# An antibody Fv against the B5 domain of phenylalanine--tRNA ligase

The target is the B5 domain of the phenylalanine--tRNA ligase beta subunit from Anaplasma marginale.

Target sequence: SEGRVISFNPDSVGVIGSVEIEREEILRILTALGFDVNADKDRQWEVSVPSWRLADVRSSFDVVEEVLRMHGYDKVQE

Starting Fv, with its heavy (HC) and light (LC) chains each numbered sequentially: VH: EVKLVESGGGLVKPGGSLKLSCAASGFTFSSYHMSWVRQSPEKRLEWVAEVTQGGGKQYYPDTVTGRFTISRDNAKNILYLEMSSLRSEDTAMYYCTRNIQSFDSLGTFEYWGQGTLVTVSA VL: DILLTQSPASLSASVGETVTITCRASENVDYLLAWYQQKQGKSPQLLVYNADILAEGVPSRFSGSGSDTQFSLKINTLQPEDFGTYYCQHSYGSPLTFGGGTKLEIK

Backbone model:
């Protein structure tokens, strides 16, 4: 099967979530969730979706929502 | 109605400094990324600065890095551009822009002001 | 830096004609390309973003197309208010860059 690569602007996380979040934290969260992230471009990161997530991570909006969900969870545990 | 009004342009000698202002109204200023875009006398457009909605992160091209500083005052709804070490190549009409609030296109300039002219001449 | 090359640099056309302007990127910019219109003496205005989405209030005679490195702006049935200069701009990477412009003049 073919994998999925999603391109998104990491600044979208802060805009959509109305939160301050560092790009380093966004990268940490996505990596921890099993995504492979190419952050070579400043404005558009490429995210390879792991095979077990292909059904529910289909767009850049889904990627941003995953980060926001985990960001909220991490704040509670801190 | 969205309004962006630039001011602060003028004539300056090479090596000089200027601070541009952009008064914003008609929208929730603190919810949008804002940018400065300039247009040379030859009509070339060049993006020169962007700032996030909260002011926490700024972006610049290499042509102005270290010389230009973008900032914003969300309490007063004003966007600023501080320019130093000005060169003749910086001569341009400087436009204040509001970046589109689209999930995929944050680097697109949705609304533009009328511009303020900066002339750098020996 | 990603270079955007517009063609033609200038174009003469009559009211009622249909014209197409192209923009080629030196690197893949996906669909992250915008088009702006600048009328004589005015600031630019957004026409199209994400390659083919019309900005609010833009007439349907404008349409954008393309992806990756090849993009077009088509203007059907030119009106007197459409004459001016058109610029493409990508938002894929830093720096954000514009094309050199296409001047559309009355024949």
């Amino acid at each position: 099967s073919e994998g999925r690569v999603i391109s998104f602007n990491p600044d979208s996380v802060g805009v959509i979530g109305s939160v301050e979040i560092e790009r380093e934290e966004i990268l940490r969260i996505l990596t921890a969730l099993g995504f492979d992230v190419n952050a070579d471009k400043d404005r558009q990161w490429e995210v390879s979706v792991p095979s077990w997530r292909l059904a529910d991570v289909r767009s850049s909006f889904d990627v941003v929502e995953e980060v926001l969900r985990m960001h909220g969870y991490d704040k509670v545990q801190e | 109605e969205v309004k962006l009004v630039e001011s602060g342009g003028g004539l300056v000698k090479p090596g000089g400094s200027l601070k541009l202002s952009c008064a914003a109204s008609g929208f929730t200023f603190s919810s949008y990324h804002m940018s400065w875009v300039r247009q040379s006398p030859e009509k070339r457009l060049e993006w020169v600065a962007e700032v996030t909605q909260g002011g926490g992160k700024q972006y610049y091209p290499d042509t102005v890095t270290g010389r230009f500083t973008i900032s914003r005052d969300n309490a007063k709804n004003i966007l600023y551009l501080e320019m130093s070490s000005l060169r003749s190549e910086d001569t341009a009409m400087y436009y204040c822009t509001r970046n589109i609030q689209s999930f995929d296109s944050l680097g697109t300039f949705e609304y533009w002001g009328q511009g303020t002219l900066v002339t750098v001449s020996a | 830096d990603i270079l955007l090359t517009q063609s033609p640099a200038s174009l003469s056309a009559s009211v009622g004609e249909t014209v197409t302007i192209t923009c080629r990127a030196s690197e893949n910019v996906d669909y992250l390309l915008a088009w702006y219109q600048q009328k004589q003496g005015k600031s630019p205005q957004l026409l199209v973003y994400n390659a083919d989405i019309l900005a609010e209030g833009v007439p349907s005679r404008f349409s954008g197309s393309g992806s990756d490195t090849q993009f077009s702006l088509k203007i059907n049935t030119l009106q007197p208010e459409d004459f001016g200069t058109y610029y493409c701009q990508h938002s894929y990477g830093s720096p954000l860059t514009f094309g050199g412009g296409t001047k559309l003049e009355i024949k």

All structures and binding effects described here come from computation, not from experiment.

## The CDR3 loops and the target's K41 to Q44 loop

The first variant pairs HC D104T with HC G107R in CDR-H3, and its predicted affinity declines sharply. In the starting design, HC D104 only grazes the target's S60, and HC G107 the target's R43. The variant cannot be placed reliably on the target, so it offers no contacts to interpret. An arginine near R43 could bring crowding and repulsion, but the two mutations cannot be judged separately. The starting design remains the template, the best design so far and the basis for the next variant.

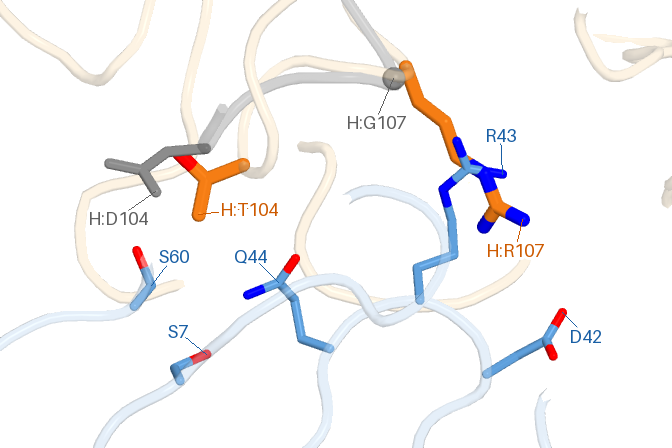
HC D104T and HC G107R laid onto the earlier pose near target S7, D42, R43, Q44 and S60, with old side chains gray, new ones orange and target residues blue. Each close-up shows one of several predicted models, with close polar atoms joined by dashes; the discussion ignores those that don't recur across predictions.

The LC G93D variant's modelled affinity is higher than the template's. In CDR-L3, the glycine hardly reaches the target's R43. The aspartate rests against the target's K41, forms a salt bridge with it and hydrogen bonds to the backbone of D42, which apparently outweighs the nearby negative charge of D42 itself. The CDR-H3 backbone also gains hydrogen bonds to the target's N9, S12 and Q44. LC G93D joins the template.

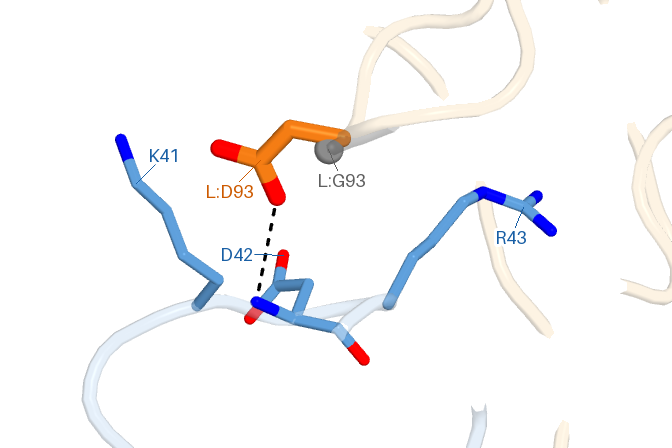
LC G93D with target K41, D42 and R43.

Against the template, LC Y92I is predicted to tie on binding. The tyrosine lies against the target's Q44 and hydrogen bonds to E46, whereas isoleucine keeps Q44 and trades the bond for packing with K41. Elsewhere, HC Q53 loses its contacts with the target's G14 and V15. The changes seem to balance, and the mutation is set aside.

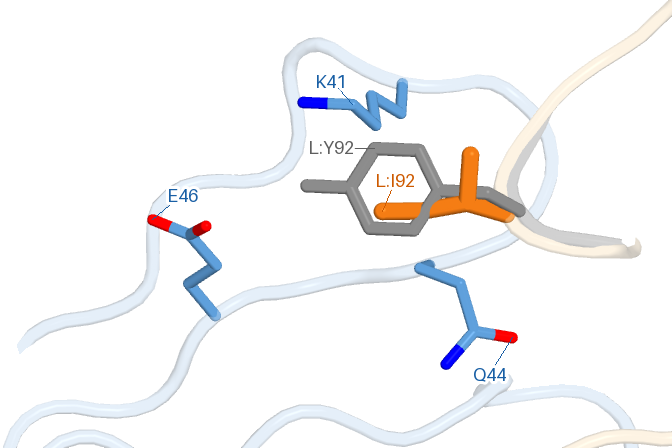
LC Y92I with target K41, Q44 and E46.

## The heavy chain at the target's D11 helix

HC H33E together with HC S102Y is expected to weaken binding greatly. In CDR-H1, HC H33 sits against the target's D11 and V15, while glutamate gives up that packing and brings a like charge to D11. HC Y102 makes no lasting contact where the serine's backbone bonds to the target's S12, and hydrogen bonds from HC Q53 and HC D104 also disappear. Repulsion is a plausible cause, though either mutation may contribute. Neither is kept.

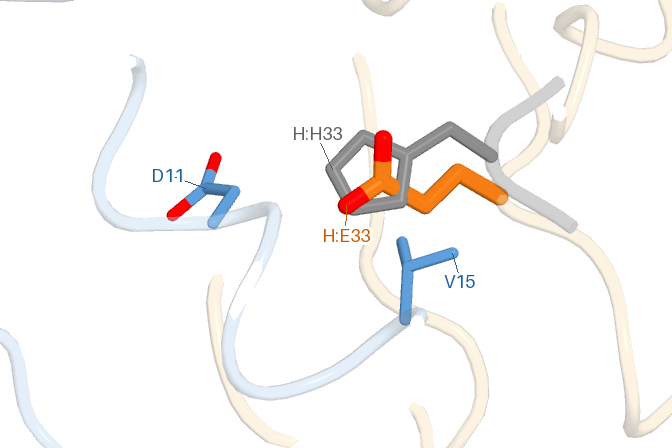
HC H33E with target D11 and V15.

## The tip of CDR-L3

For the binder carrying LC S94T, predicted association is on par with the template. Serine touches the target's D42 and hydrogen bonds to R43, while threonine touches both and moves the bond to D42. HC Y59 gains some packing as other heavy-chain contacts lapse. One small hydroxyl side chain seems to serve about as well as the other, and the template is unchanged.

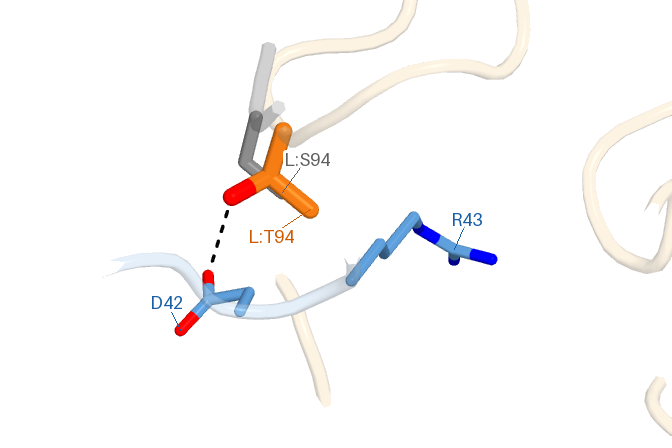
LC S94T with target D42 and R43.

Combining LC Y92I with LC S94N makes the binder stickier toward the target in the model. Isoleucine again exchanges the bond to the target's E46 for contact with K41. Asparagine preserves the hydrogen bond to R43 and fits against both D42 and R43. Since LC Y92I alone ties, the gain probably comes from the asparagine or from the two working together. Both enter the template.

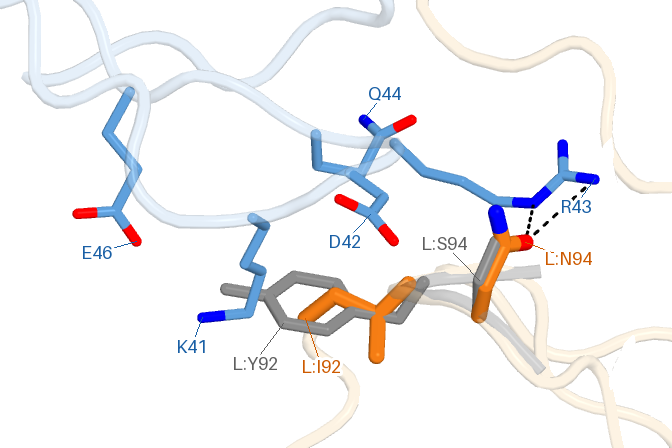
LC Y92I and LC S94N with target K41, D42, R43, Q44 and E46.

For the LC D93R variant, computed affinity declines. Aspartate contacts the target's K41 and bonds to the D42 backbone, but arginine merely brushes D42 and R43. New hydrogen bonds from LC N94 to D42 evidently do not compensate. Although a positive charge might seem suited to D42, that residue is flanked by two basic neighbors, which may help explain the preference. LC D93 stays.

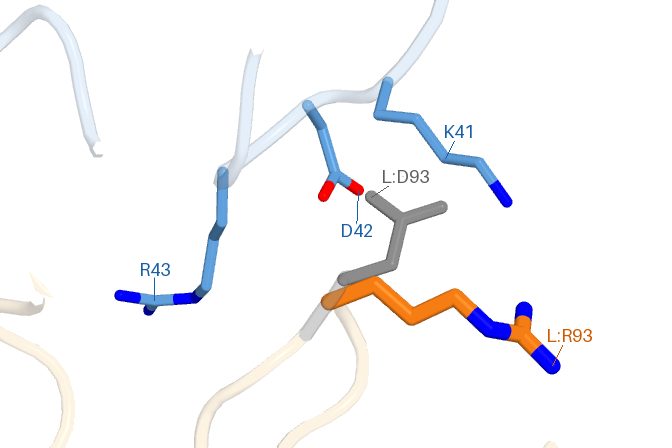
LC D93R with target K41, D42 and R43.

## The CDR-H3 backbone

With HC D104Q, predicted affinity is lower than the template's. The aspartate uses its backbone to hydrogen bond to the target's N9 and Q44. Glutamine loses both bonds and only skims Q44 and S60, and the bond from HC S102 to the target's S12 goes too. A side chain that affects backbone contacts in this way may be helping to shape the loop. The template keeps aspartate.

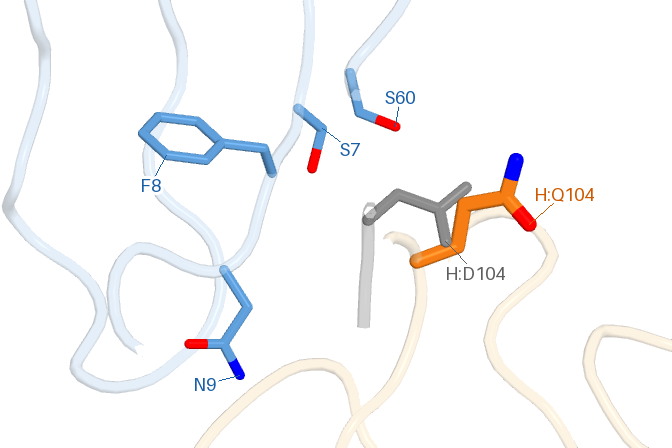
HC D104Q with target S7, F8, N9 and S60.

Set against the template, HC S102G likely ties in modelled binding. Glycine makes the same backbone hydrogen bond to the target's S12 as serine does, which suggests that the serine side chain contributes little. The mutation is not carried forward.

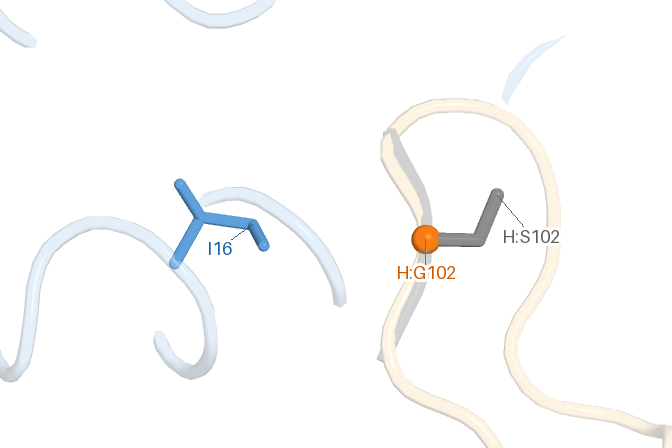
HC S102G with target I16.

## Side chains facing D11, R43 and Q44

HC H33Y with LC L32V is expected to weaken binding. Tyrosine retains the histidine's packing against the target's D11 and V15, but the shorter valine in CDR-L1 scarcely reaches Q44, on which the leucine rests. Hydrogen bonds from HC Y59 to D11 and from HC S102 to S12 are also lost. The cost could lie in the bulkier ring, the shortened side chain or both, and both mutations are dropped.

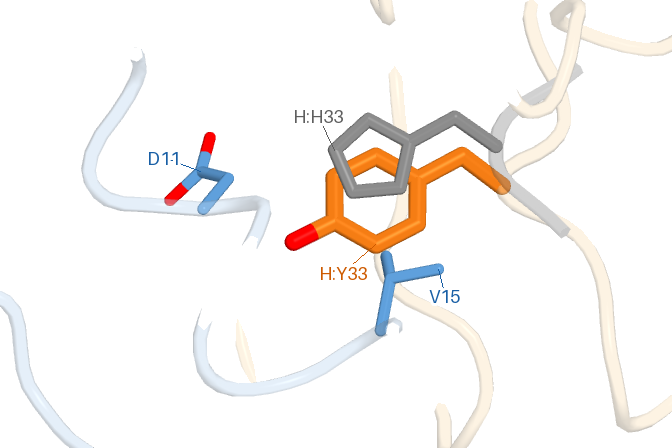
HC H33Y with target D11 and V15.

For the binder carrying LC L96K, association is predicted to be strongly disfavored relative to the template. This CDR-L3 leucine provides a nonpolar surface for the target's R43. Lysine replaces that packing with a positive charge beside the arginine, and the resulting repulsion probably explains much of the loss. Leucine is retained.

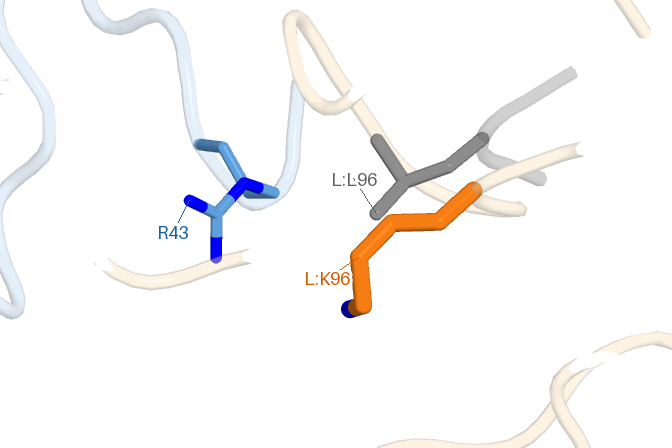
LC L96K with target R43.

## CDR-H3 on the nonpolar patch and its polar surroundings

HC F103P renders the modelled binder stickier toward the target. Phenylalanine lies on a largely nonpolar patch formed by the target's I16, S60, F61 and V64. Proline keeps all of these, adds S12 and makes a backbone hydrogen bond to the backbone of N9, while the backbone bonds of HC S102 and HC D104 are released. Its compact, rigid ring may hold the loop in a closer-fitting shape. HC F103P joins the template.

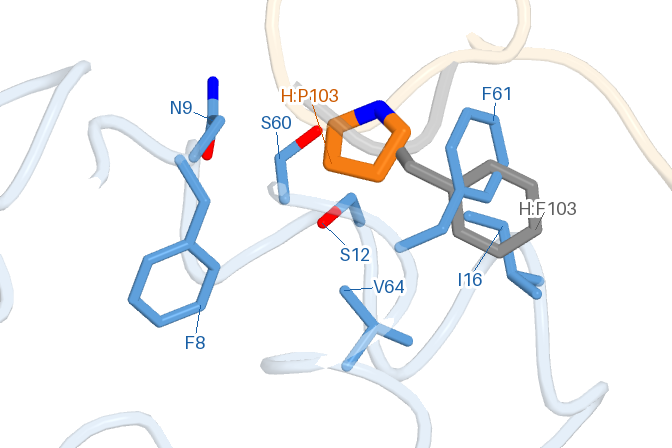
HC F103P with target F8, N9, S12, I16, S60, F61 and V64.

For the variant with HC L106V and HC G107D, predicted affinity falls steeply. Aspartate gains a salt bridge to the target's R43 and a hydrogen bond to N9, where glycine makes almost no contact. However, valine keeps only N9 and S12 of the leucine's partners, losing D11, and HC P103 loses its N9 bond and its packing with S12 and S60. The new polar contacts may come at the price of an unseated loop, though neither mutation can be singled out. The template stands.

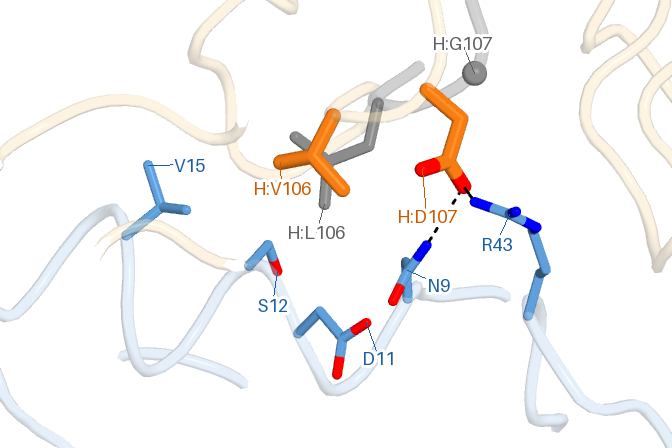
HC L106V and HC G107D with target N9, D11, S12, V15 and R43.

With HC Y59H and LC D93Y, computed affinity is far lower than the template's. In CDR-H2, HC Y59 hydrogen bonds to the target's D11 and R23, whereas the shorter histidine finds no stable partner. Tyrosine at LC 93 forfeits the aspartate's hold on K41 and the D42 backbone, and LC I92 loses contacts as well. Two separate regions appear to loosen at once, and neither mutation is adopted.

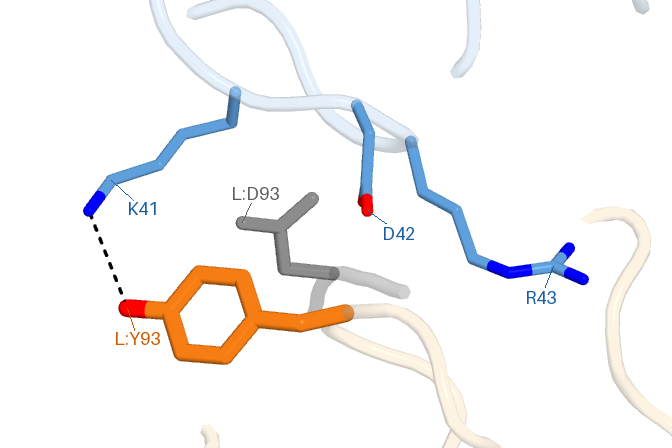
LC D93Y with target K41, D42 and R43.

Against the template, HC Q101P with LC S91D is predicted to win on binding. Serine at LC 91 only grazes the target's R43 and Q44, but aspartate forms a salt bridge with R43. Proline at HC 101 gives up the glutamine's packing against V15 and just brushes V15 and I16. The salt bridge is the more visible gain, yet proline may also stiffen CDR-H3, so credit belongs to the pair. Both enter the template.

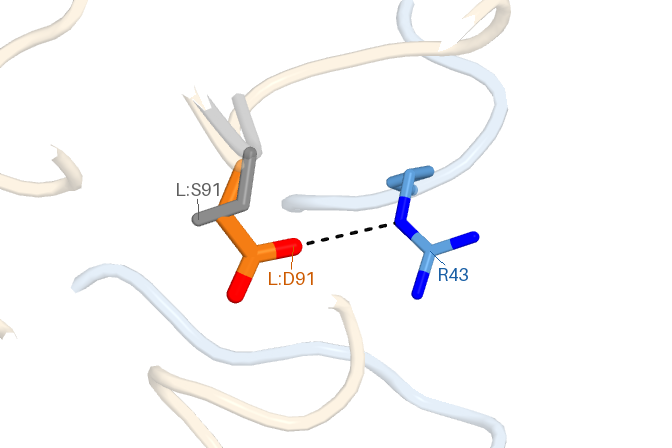
LC S91D with target R43.

HC P103I is expected to weaken binding. Isoleucine still covers the target's S12, I16, S60, F61 and V64, but lacks the F8 contact and the N9 backbone bond that proline makes in this template. The salt bridge from LC D91 to R43 also lapses. As with phenylalanine, nonpolar bulk seems an incomplete substitute for proline's backbone geometry. Proline stays.

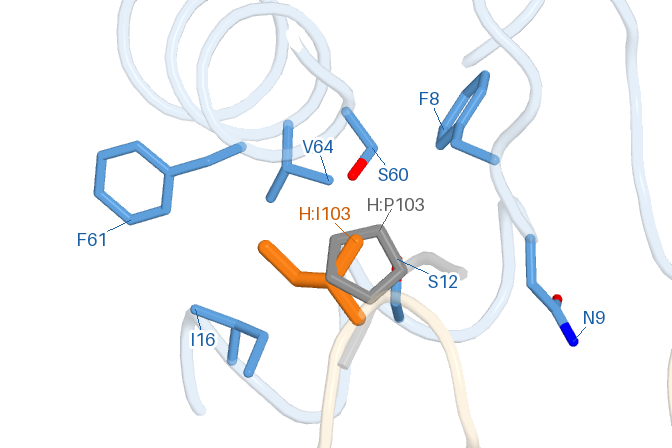
HC P103I with target F8, N9, S12, I16, S60, F61 and V64.

For the binder carrying HC Y59S and HC P103R, modelled association is heavily disfavored. Serine loses the tyrosine's hydrogen bond to the target's D11. Arginine retains only I16, F61 and V64 of the proline's partners, bringing a charge to a nonpolar surface, and the LC D91 salt bridge is again lost. Both mutations plausibly contribute, and neither is kept.

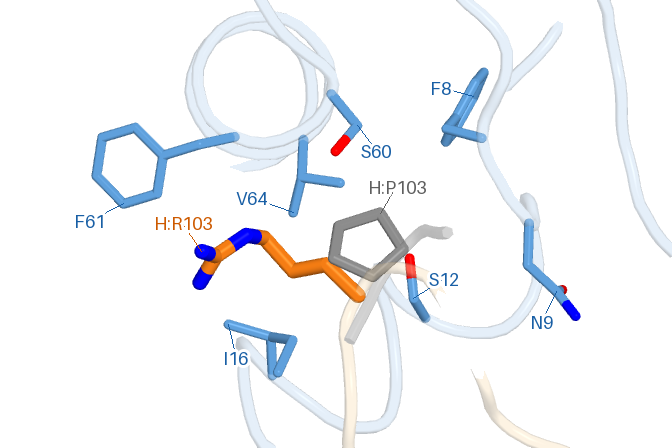
HC P103R with target F8, N9, S12, I16, S60, F61 and V64.

## The interface as a whole

The best design overall carries HC Q101P and HC F103P with LC S91D, LC Y92I, LC G93D and LC S94N. It is predicted to bind far better than the starting Fv, and its interface is modelled with confidence.

Final sequence: VH: EVKLVESGGGLVKPGGSLKLSCAASGFTFSSYHMSWVRQSPEKRLEWVAEVTQGGGKQYYPDTVTGRFTISRDNAKNILYLEMSSLRSEDTAMYYCTRNIPSPDSLGTFEYWGQGTLVTVSA VL: DILLTQSPASLSASVGETVTITCRASENVDYLLAWYQQKQGKSPQLLVYNADILAEGVPSRFSGSGSDTQFSLKINTLQPEDFGTYYCQHDIDNPLTFGGGTKLEIK

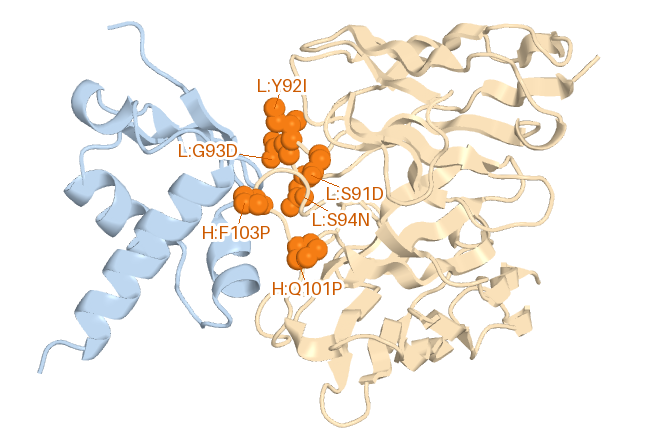
The final complex, with the target pale blue, the binder pale orange and side chains that differ from the start as orange spheres.

On the target's nonpolar patch of F8, I16, F61 and V64, the predictions favor proline at HC 103 over phenylalanine or isoleucine, apparently because it combines packing with a backbone bond to N9. Nearby, aspartate is preferred to glutamine at HC 104, and HC 102 accepts serine or glycine, both as compared with HC F103 in place. Around the target's D11 helix, the favored designs retain HC H33 and HC L106 for packing, and HC Q53 and HC Y59 for hydrogen bonds, although none of these is tested on its own.

At the target's K41 to Q44 loop, the predictions favor well-placed acids supported by neutral packing. HC E50 and LC D91 pair with R43, which also rests against LC L96 and bonds to LC N94. LC D93 engages K41 and the D42 backbone, while the aliphatic LC I92 and LC L32 cover Q44.

The predictions disfavor positive charge at LC 93 and LC 96. Paired mutations suggest, less firmly, avoiding an acid at HC 33, a charge at HC 103 or HC 107, and shorter side chains at HC 59, HC 106 or LC 32. A new salt bridge appears to help most when the surrounding loops stay seated on the target.